# Shaping a minibinder for a hydrogenase maturation protease

The target is a hydrogenase maturation protease from Cyanobacteriota. Its site combines short helical stretches with neighbouring loops, offering both nonpolar surface and hydrogen-bonding groups.

Target sequence: MNTTFSNDQNHINLVIGYGDKKKSDEGAGCHVAELIKQQKSENIEAVSVSNLTPSLASLIVQAKIVIFINTYELFENMQSEIIVKHFLANHELTNTEIDYPGSPDSLLSFVNATYDDEPNAFWIQIPATNHYNGDDFSNLTQQAIEDTIDYLKQEKIITH

Starting binder, 73 residues: MKIDFKELIKLVKKFTKEELEEIIEQAEEQAYEFVKENFEPNDPKSKAKYLNNLIWRLLGEIAKDRGEEKKKQ

Predicted complex (target, then binder):
């Protein structure tokens, strides 16, 4: 008897890299997403965007795991490590007034409320120090990009 | 700009997924057109934040208007 694996393996892992690609280190999340997109893996979708907009909701609901990737400002005396936050299933938006609702928290809350969906989600923030116009990454941010890729491989979110 | 997120959610829950996707598309199109016409090419620092807030605010406003039209039927 030939056993063919017939389980649906179209459970998509979605990587959403966001930030300003024209501001050097601020484009690091987008760069990670673009590197992953180049791999063209069937179970992984990656998008590079400037902002987290409501239109992403229809893409997020198709994913089993969603990874948001952007940057944080590294101040002197801080460790220069990626920050990884894991959203728990019962995540609740506690602030009802938001001056800037383009965060992963607000977008996930919107998806939950409008599509009745709660994907497993992570938020990775890459340290950034170079904010000049351009597309060159500082050495610090380049290392953190590599650390992000290694983390995603270790968690089996991507294959390479 | 402040956005009352709980009120936004209440407004959008009144629509089907298809209707909501149309409202989202309209909000994004209007926001991009407004920013394109009203931001100077050399003032990019606040542009992304303003655009995103405008999209979310327009989503609420369009949803409110369409919700009022549904009530009249």
């Amino acid at each position: 008897m030939n056993t063919t694996f017939s389980n649906d393996q179209n459970h998509i892992n979605l990587v959403i890299g966001y930030g300003d690609k024209k501001k050097s280190d601020e484009g690091a999340g987008c760069h990670v997403a673009e590197l992953i997109k180049q791999q063209k893996s069937e179970n992984i979708e990656a998008v590079s965007v400037s902002n987290l907009t409501p239109s992403l909701a229809s893409l997020i609901v198709q994913a089993k795991i969603v990874i948001f990737i952007n940057t944080y400002e590294l101040f002197e005396n801080m460790q220069s490590e990626i920050i990884v936050k894991h959203f728990l299933a019962n995540h609740e938006l506690t602030n009802t007034e938001i001056d800037y609702p383009g965060s992963p928290d607000s977008l996930l809350s919107f998806v939950n409320a409008t599509y009745d969906d709660e994907p497993n989600a992570f938020w990775i923030q890459i340290p950034a120090t170079n904010h000049y116009n351009g597309d060159d990454f500082s050495n610090l941010t380049q290392q953190a990009i590599e650390d992000t890729i290694d983390y995603l491989k270790q968690e089996k979110i991507i294959t390479h | 700009m402040k956005i009352d997120f709980k009120e936004l959610i209440k407004l959008v829950k009144k629509f089907t997924k298809e209707e909501l996707e149309e409202i989202i598309e309209q909000a994004e199109e209007q926001a991009y057109e407004f920013v394109k016409e009203n931001f100077e090419p050399n003032d990019p620092k606040s542009k992304a934040k303003y655009l995103n807030n405008l999209i979310w605010r327009l989503l609420g406003e369009i949803a409110k208007d369409r919700g009022e039209e549904k009530k009249k039927q």

On the target, P54, S55, L107, F110, A113, T114 and Y115 lie in helices, while S50 to T53, I98 and P101 lie in loops. The binder has three helices. Each design is made from the best so far, called the parent. Every structure and binding outcome here comes from computation, and none from measurement.

## Design 1

Problem: Rank I9→L with K17→P against the starting binder: which is predicted to bind more strongly?

Solution: The variant appears stronger in the prediction. In helix 1, L9 keeps isoleucine's contacts with target F110 and A113 and also reaches target S109. In helix 2, P17 meets target Y115, as lysine does. Leucine may fit better, and proline may steady the start of its helix, but their effects cannot be separated. Both are carried forward.

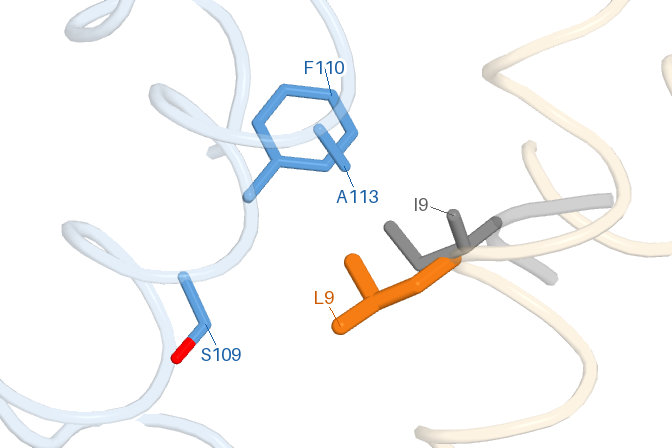
I9→L beside target S109, F110 and A113, with the old side chain gray, the new one orange and the target's residues blue. Dashes in these pictures mark polar contacts in a single prediction; the text counts only contacts that most of the models share.

## Design 2

Problem: Is predicted binding diminished by E21→Y, I24→F and K49→W?

Solution: Yes, predicted binding is greatly diminished, and the binder cannot be placed reliably. In the parent's helix 2, E21 hydrogen-bonds to target Y115 and I24 rests against target P54, S55 and F110. In helix 3, K49 meets target Y100. Bulky rings may crowd these positions, though no single replacement can be blamed. The parent stays.

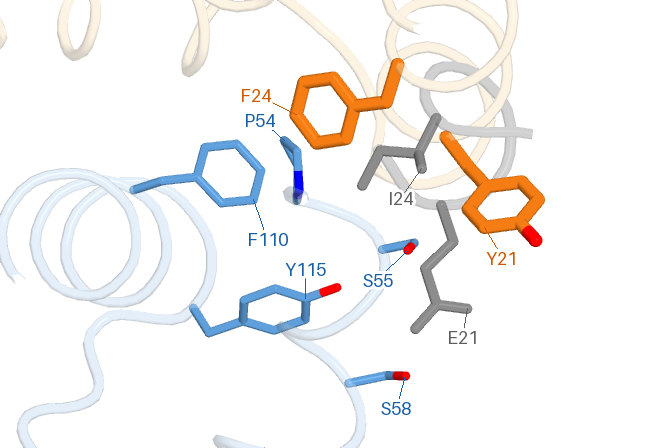
I24→F and E21→Y with target P54, S55, S58, F110 and Y115.

## Design 3

Problem: Is the target expected to be bound less tightly after K13→R, K45→D and K49→T?

Solution: No, modelled binding is tighter. In helix 1, R13 keeps the contact with target A113. The binder's loop residue K45 sits against the like-charged target K23, whereas D45 has no lasting contact. T49 only grazes target N51 and Y100, while binder N52 gains a hydrogen bond to the backbone of target L52 and a contact with target T53. Relief of charge repulsion is a plausible but unproven cause. All three replacements are kept.

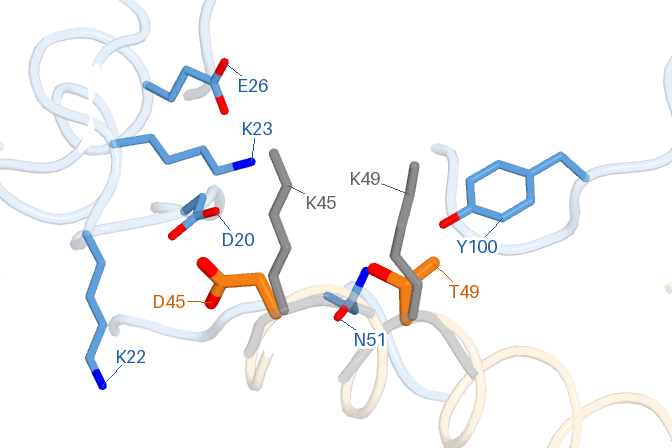
K45→D and K49→T with target residues including K23, N51 and Y100.

## Design 4

Problem: Which should bind more strongly in the model, the parent or a design with K2→R, R13→Y and W56→V?

Solution: The parent is predicted to bind far more strongly, and the variant yields no dependable complex. Binder K2 only brushes target D99, and R13 touches target A113. By contrast, W56 in helix 3 lies against target T53, P54, P101, L107 and F110 and hydrogen-bonds to the backbone of target L52. Valine probably leaves that space unfilled, although the other replacements may contribute. None is kept.

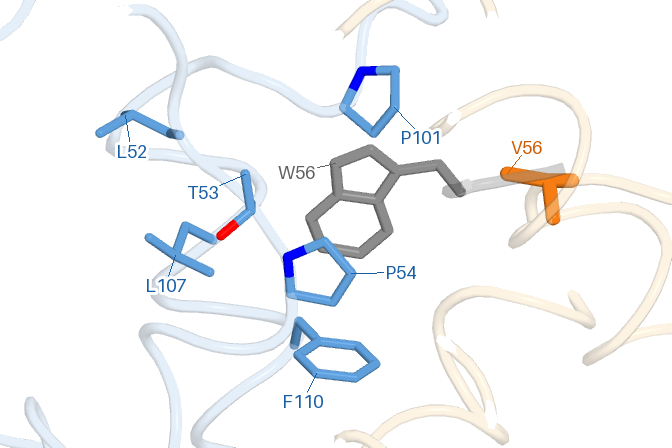
W56→V overlaid on the parent's pose, among target L52, T53, P54, P101, L107 and F110.

## Design 5

Problem: Is computed binding diminished in the variant with P17→A and W56→F?

Solution: Yes, computed binding falls sharply. F56 retains target P54 and P101 but loses target T53, L107 and F110. It also lacks tryptophan's ring NH, and the bond to target L52 disappears. A17 barely reaches target Y115, and binder N52 shifts its hydrogen bond from target L52 to N51. Simply being aromatic seems insufficient at position 56, though losing proline may also matter. The parent stands.

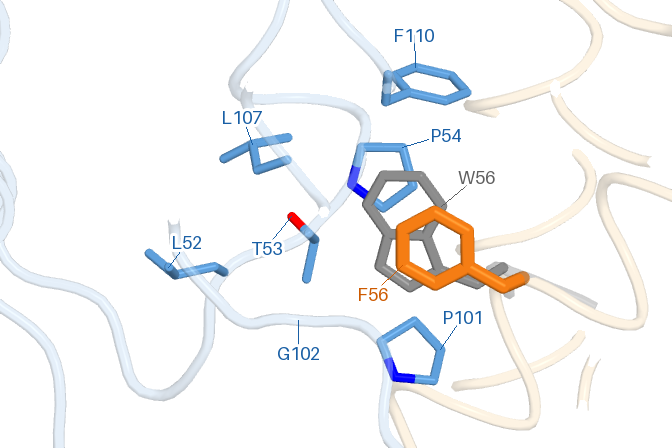
W56→F with target residues including L52, P54, P101, L107 and F110.

## Design 6

Problem: Will the modelled target be held less tightly after N52→R, W56→H and L59→F?

Solution: Yes, far less tightly by prediction, with no trustworthy binding arrangement. All three positions lie in helix 3, where the parent's N52 and W56 bond to the backbone of target L52 and its L59 covers target P54 and F110. Changing their sizes and polarities together probably spoils a close fit. The replacements are dropped.

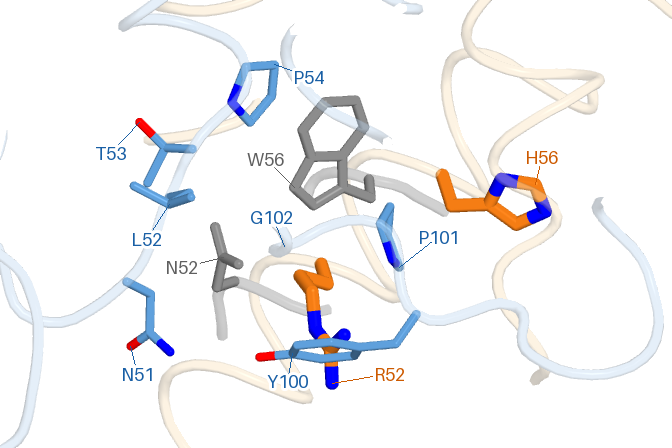
W56→H and N52→R overlaid on the parent's pose, near target N51, L52, P54 and P101.

## Design 7

Problem: Rank L59→R against the parent: which has the stronger predicted binding?

Solution: The parent has much stronger predicted binding, and the variant's placement is uncertain. This lone replacement shows that position 59 matters. Leucine lies against the nonpolar rings of target P54 and F110, where a long, charged arginine is probably costly to bury. L59 stays.

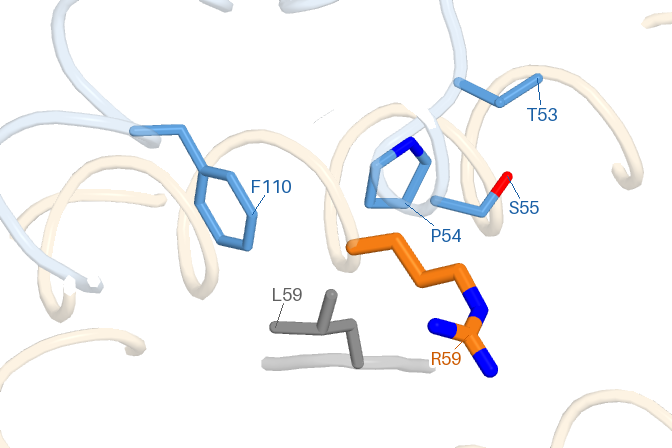
L59→R overlaid on the parent's pose, beside target T53, P54, S55 and F110.

## Design 8

Problem: Does K2→R diminish predicted binding?

Solution: No, predicted binding is about the same. Near the binder's N-terminus, K2 skims target D99, and R2 finds no steady partner. Binder N52 and N53 lose their respective contacts with target T53 and Y100 at no evident cost. This points to R13→Y or W56→V as the trouble in design 4. The parent is retained.

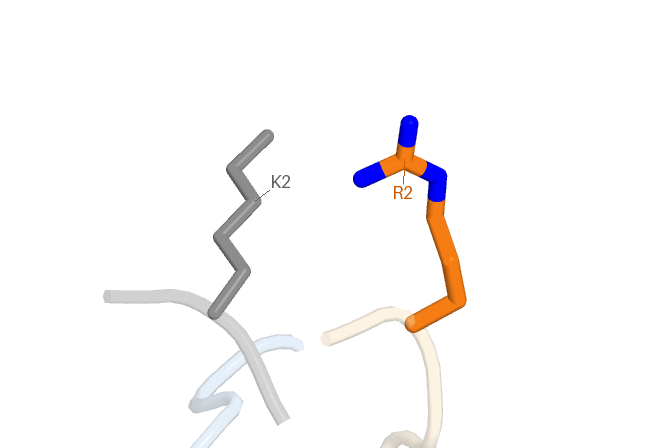
K2→R with the parent overlaid on the new pose and no target residue close enough to draw.

## Design 9

Problem: Is a looser hold on the target expected after K6→R, R13→K and L59→Q?

Solution: Yes, a much looser hold is expected, and no reliable complex emerges. In the parent's helix 1, K6 touches target N95 and R13 touches target A113, and both replacements preserve charge. The likelier cause is polar glutamine facing target P54 and F110, an inference that agrees with L59→R. Nothing is carried forward.

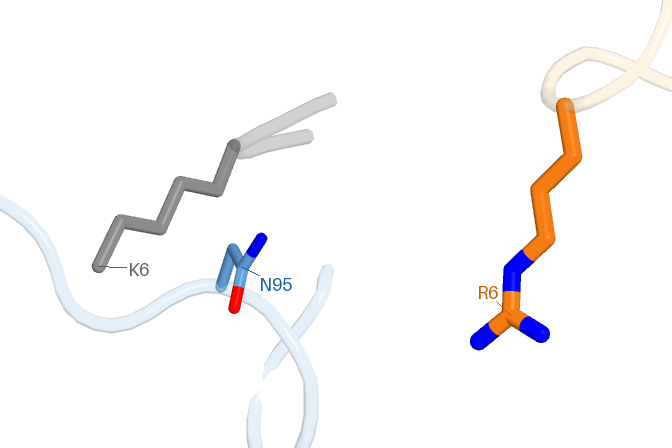
K6→R overlaid on the parent's pose, beside target N95.

## Design 10

Problem: Compare L20→V with the parent: which is computed to bind more strongly?

Solution: The variant is computed to bind far more strongly. In helix 2, L20 touches target T114, while V20 touches both target T114 and F110. Binder V12 also gains target A113 and binder P17 gains target T114, though N52 loses target T53. The shorter side chain may let helices 1 and 2 settle closer against the target helix. This design becomes the parent.

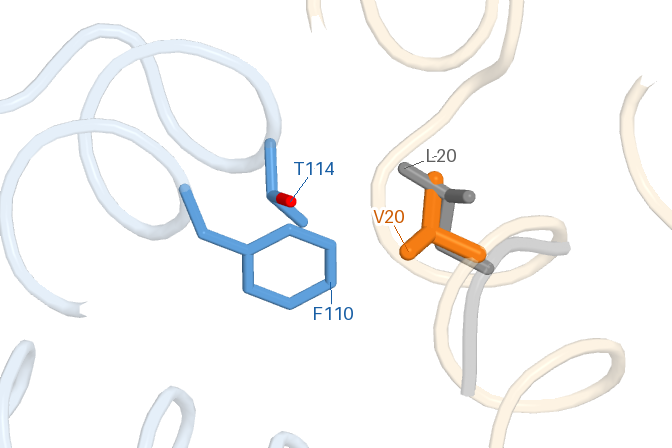
L20→V beside target F110 and T114.

## Design 11

Problem: Is modelled binding diminished with L11→F, N42→T and A48→P?

Solution: No, modelled binding is essentially unchanged. Binder positions 11, in helix 1, and 42, in a loop, have no lasting target contact before or after. In helix 3, P48 keeps alanine's backbone hydrogen bond to target N51 and adds contact with target S50. Binder T49 also bonds to target N51, yet these additions bring no clear benefit. The parent stays.

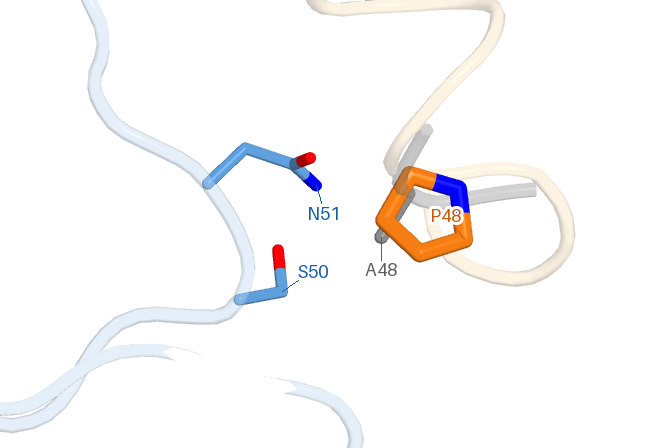
A48→P beside target S50 and N51.

## Design 12

Problem: Will predicted binding be less tight after P17→D, E28→V and A48→N?

Solution: Yes, it is predicted to be far less tight, and the binder has no convincing placement. In the parent, P17 rests on target T114 and Y115, E28 in helix 2 hydrogen-bonds to target S55, and the A48 backbone bonds to target N51. Valine cannot make glutamate's side-chain bond, and aspartate may suit proline's niche poorly, but the causes remain entangled. None is kept.

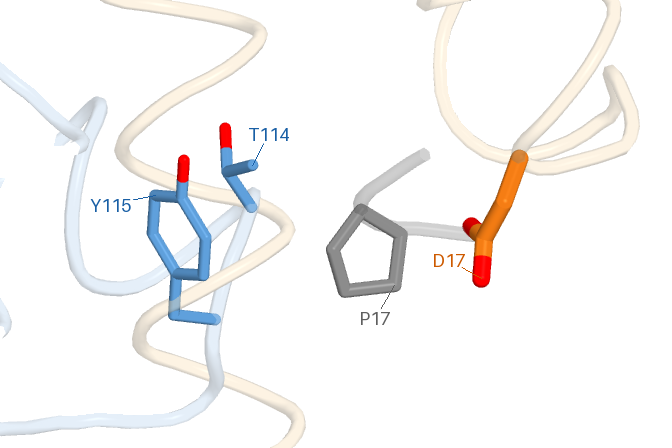
P17→D overlaid on the parent's pose, near target T114 and Y115.

## Design 13

Problem: Rank N42→T with A48→P against the parent: which is expected to bind more strongly?

Solution: Neither, as they look equivalent in the prediction. Binder position 42 still has no steady partner. P48 again meets target S50, this time without the backbone bond to target N51. The comparison with design 11 suggests that L11→F conceals no benefit there. The parent remains.

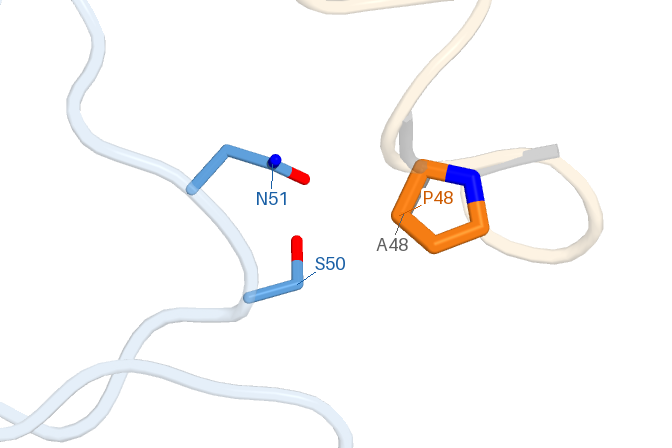
A48→P with target S50 and N51.

## Design 14

Problem: Is predicted affinity diminished in the I3→L variant?

Solution: No, predicted affinity holds about level. In the binder's opening loop, I3 has no steady contact, while L3 reaches target P101. Binder K6 gains target T96, but binder D45 comes near the like-charged target D20. These shifts may offset each other or simply matter little. I3 is retained.

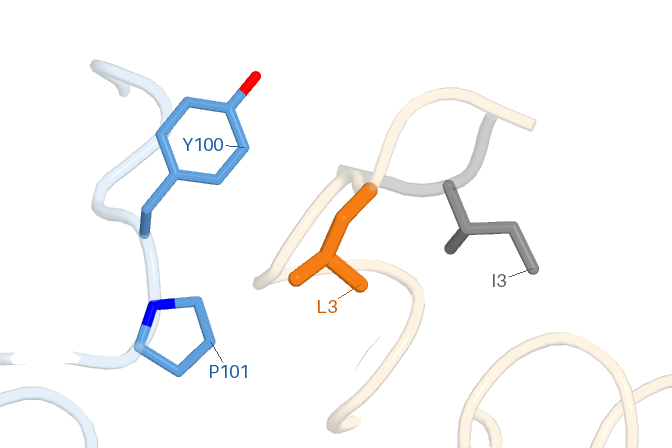
I3→L near target Y100 and P101.

## Design 15

Problem: Will the target be bound less tightly in the model after I3→L and K72→R?

Solution: No, modelled binding is about equally tight. Here L3 merely brushes target I98, so its contact with target P101 in design 14 seems easily lost. Binder position 72, at the end of helix 3, makes no lasting contact as either lysine or arginine. Neither replacement is adopted.

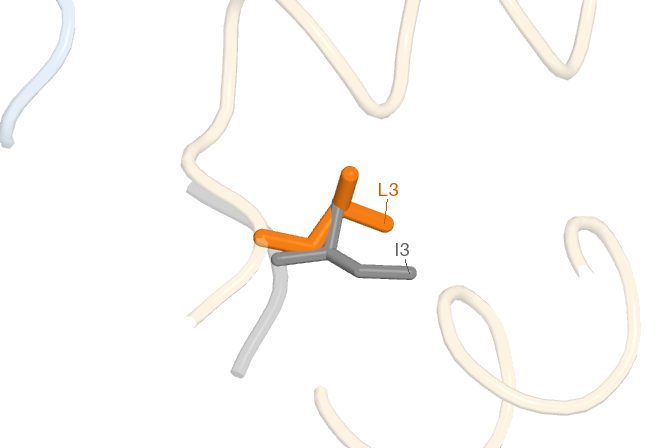
I3→L, with no target residue near enough to draw.

## Design 16

Problem: Set E61→L against the parent: which is predicted to bind more strongly?

Solution: The prediction favors the parent by a wide margin, and the variant cannot be positioned with confidence. E61, in helix 3, has no steady target contact, so the contacts do not explain this result. An effect on the binder's own fold is one possibility. E61 stays.

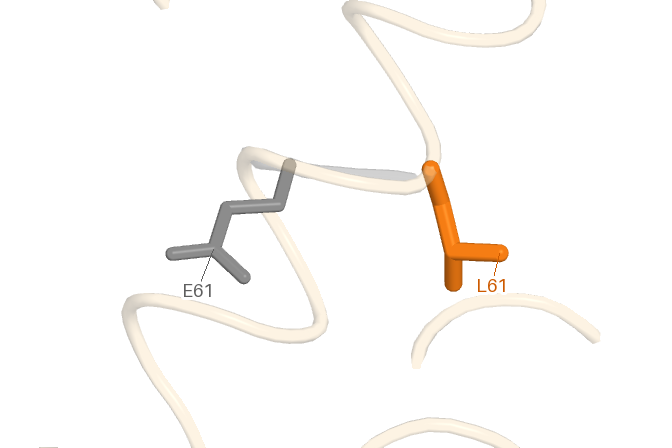
E61→L overlaid on the parent's pose, with no target residue near enough to draw.

## Design 17

Problem: Do K14→L and A48→P diminish computed binding?

Solution: No, computed binding is much the same. Binder position 14, in helix 1, has no lasting target partner in either form. P48 touches target S50 and keeps the backbone bond to target N51, while binder T49 and N52 gain target N51 and T53 respectively. Extra contact along this loop again brings no evident advantage, and the parent stands.

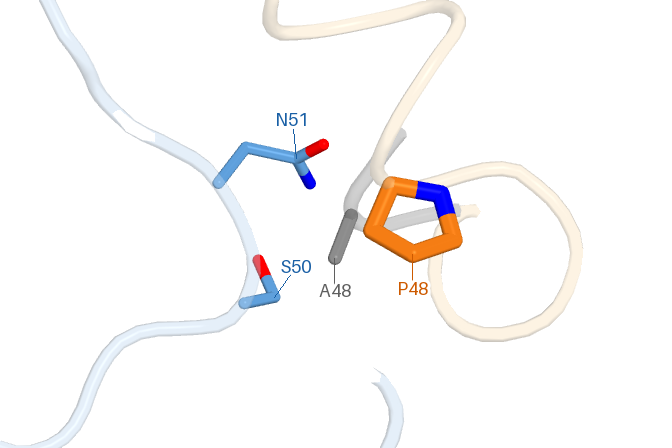
A48→P next to target S50 and N51.

## Design 18

Problem: Is the target expected to be held less tightly after P44→T?

Solution: No, it is expected to be held about as tightly. The binder's loop residue P44 has no steady contact, and T44 only grazes target K22. Binder K2 gains target D99, binder D45 approaches target D20, and binder A48 loses its backbone bond to target N51, which suggests that this bond is dispensable. P44 is retained.

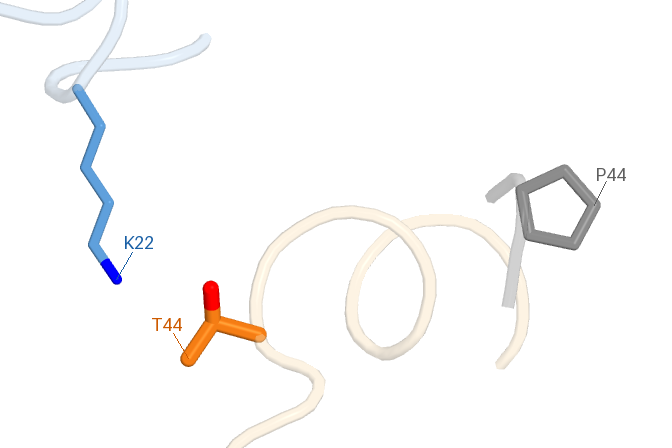
P44→T near target K22, with the parent overlaid on the new pose.

## Design 19

Problem: Rank R13→K against the parent: which has the stronger modelled binding?

Solution: Neither, since their modelled binding looks equivalent. Both long, positive side chains rest against target A113, and binder K6 gains target T96. This reversal suggests that the gain in design 3 owes more to K45→D, K49→T or both than to K13→R. The parent stays.

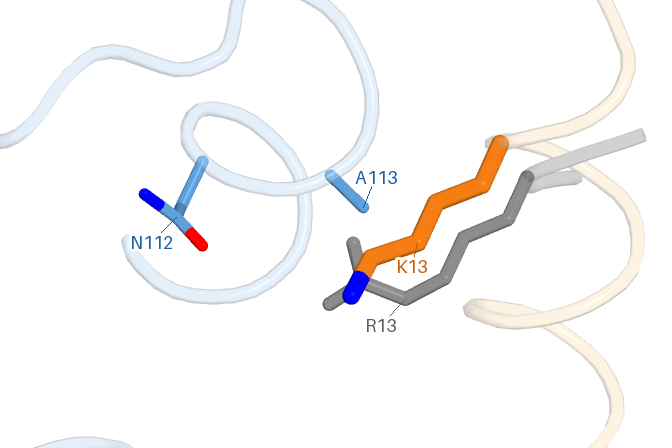
R13→K beside target N112 and A113.

## What this target wants

The best design overall is design 10, which carries I9→L, K13→R, K17→P, L20→V, K45→D and K49→T. It is predicted to bind far better than the starting binder, with a confidently modelled interface.

Final sequence: MKIDFKELLKLVRKFTPEEVEEIIEQAEEQAYEFVKENFEPNDPDSKATYLNNLIWRLLGEIAKDRGEEKKKQ

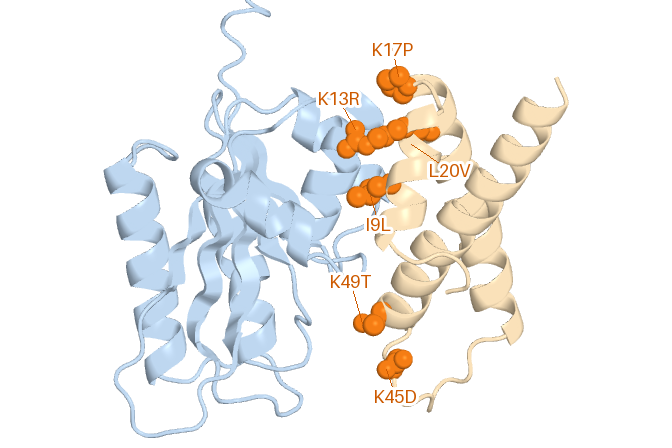
The final complex, with the target pale blue, the binder pale orange and the side chains that differ from the start as orange spheres.

The predictions favor a nonpolar core around target P54 and F110, supplied by binder I24, I55, W56 and L59. Tryptophan at 56 offers both a broad ring and a hydrogen bond to the target backbone, and every design that replaces it fares far worse, though always alongside other replacements. Position 59 favors leucine, with the clearest evidence against arginine.

Along the target helix from S109 to Y115, the predictions favor compact nonpolar side chains: binder L9, V12, P17 and especially V20, the only replacement shown to help alone. Binder F5 extends this surface toward target I98 and P101, and position 13 accepts lysine or arginine. Around the core, binder E21, E28 and N52 hydrogen-bond to target Y115, S55 and the L52 backbone respectively, although none is tested alone.

The predictions argue against shrinking W56, making position 59 polar or replacing E61 with leucine. More tentatively, they discourage introducing aromatic rings together at binder positions 21, 24 and 49, or leaving a positive charge beside target K23. The replacements tried at binder positions 2, 3, 11, 14, 42, 44 and 72, like A48→P, can leave predicted binding about where it is.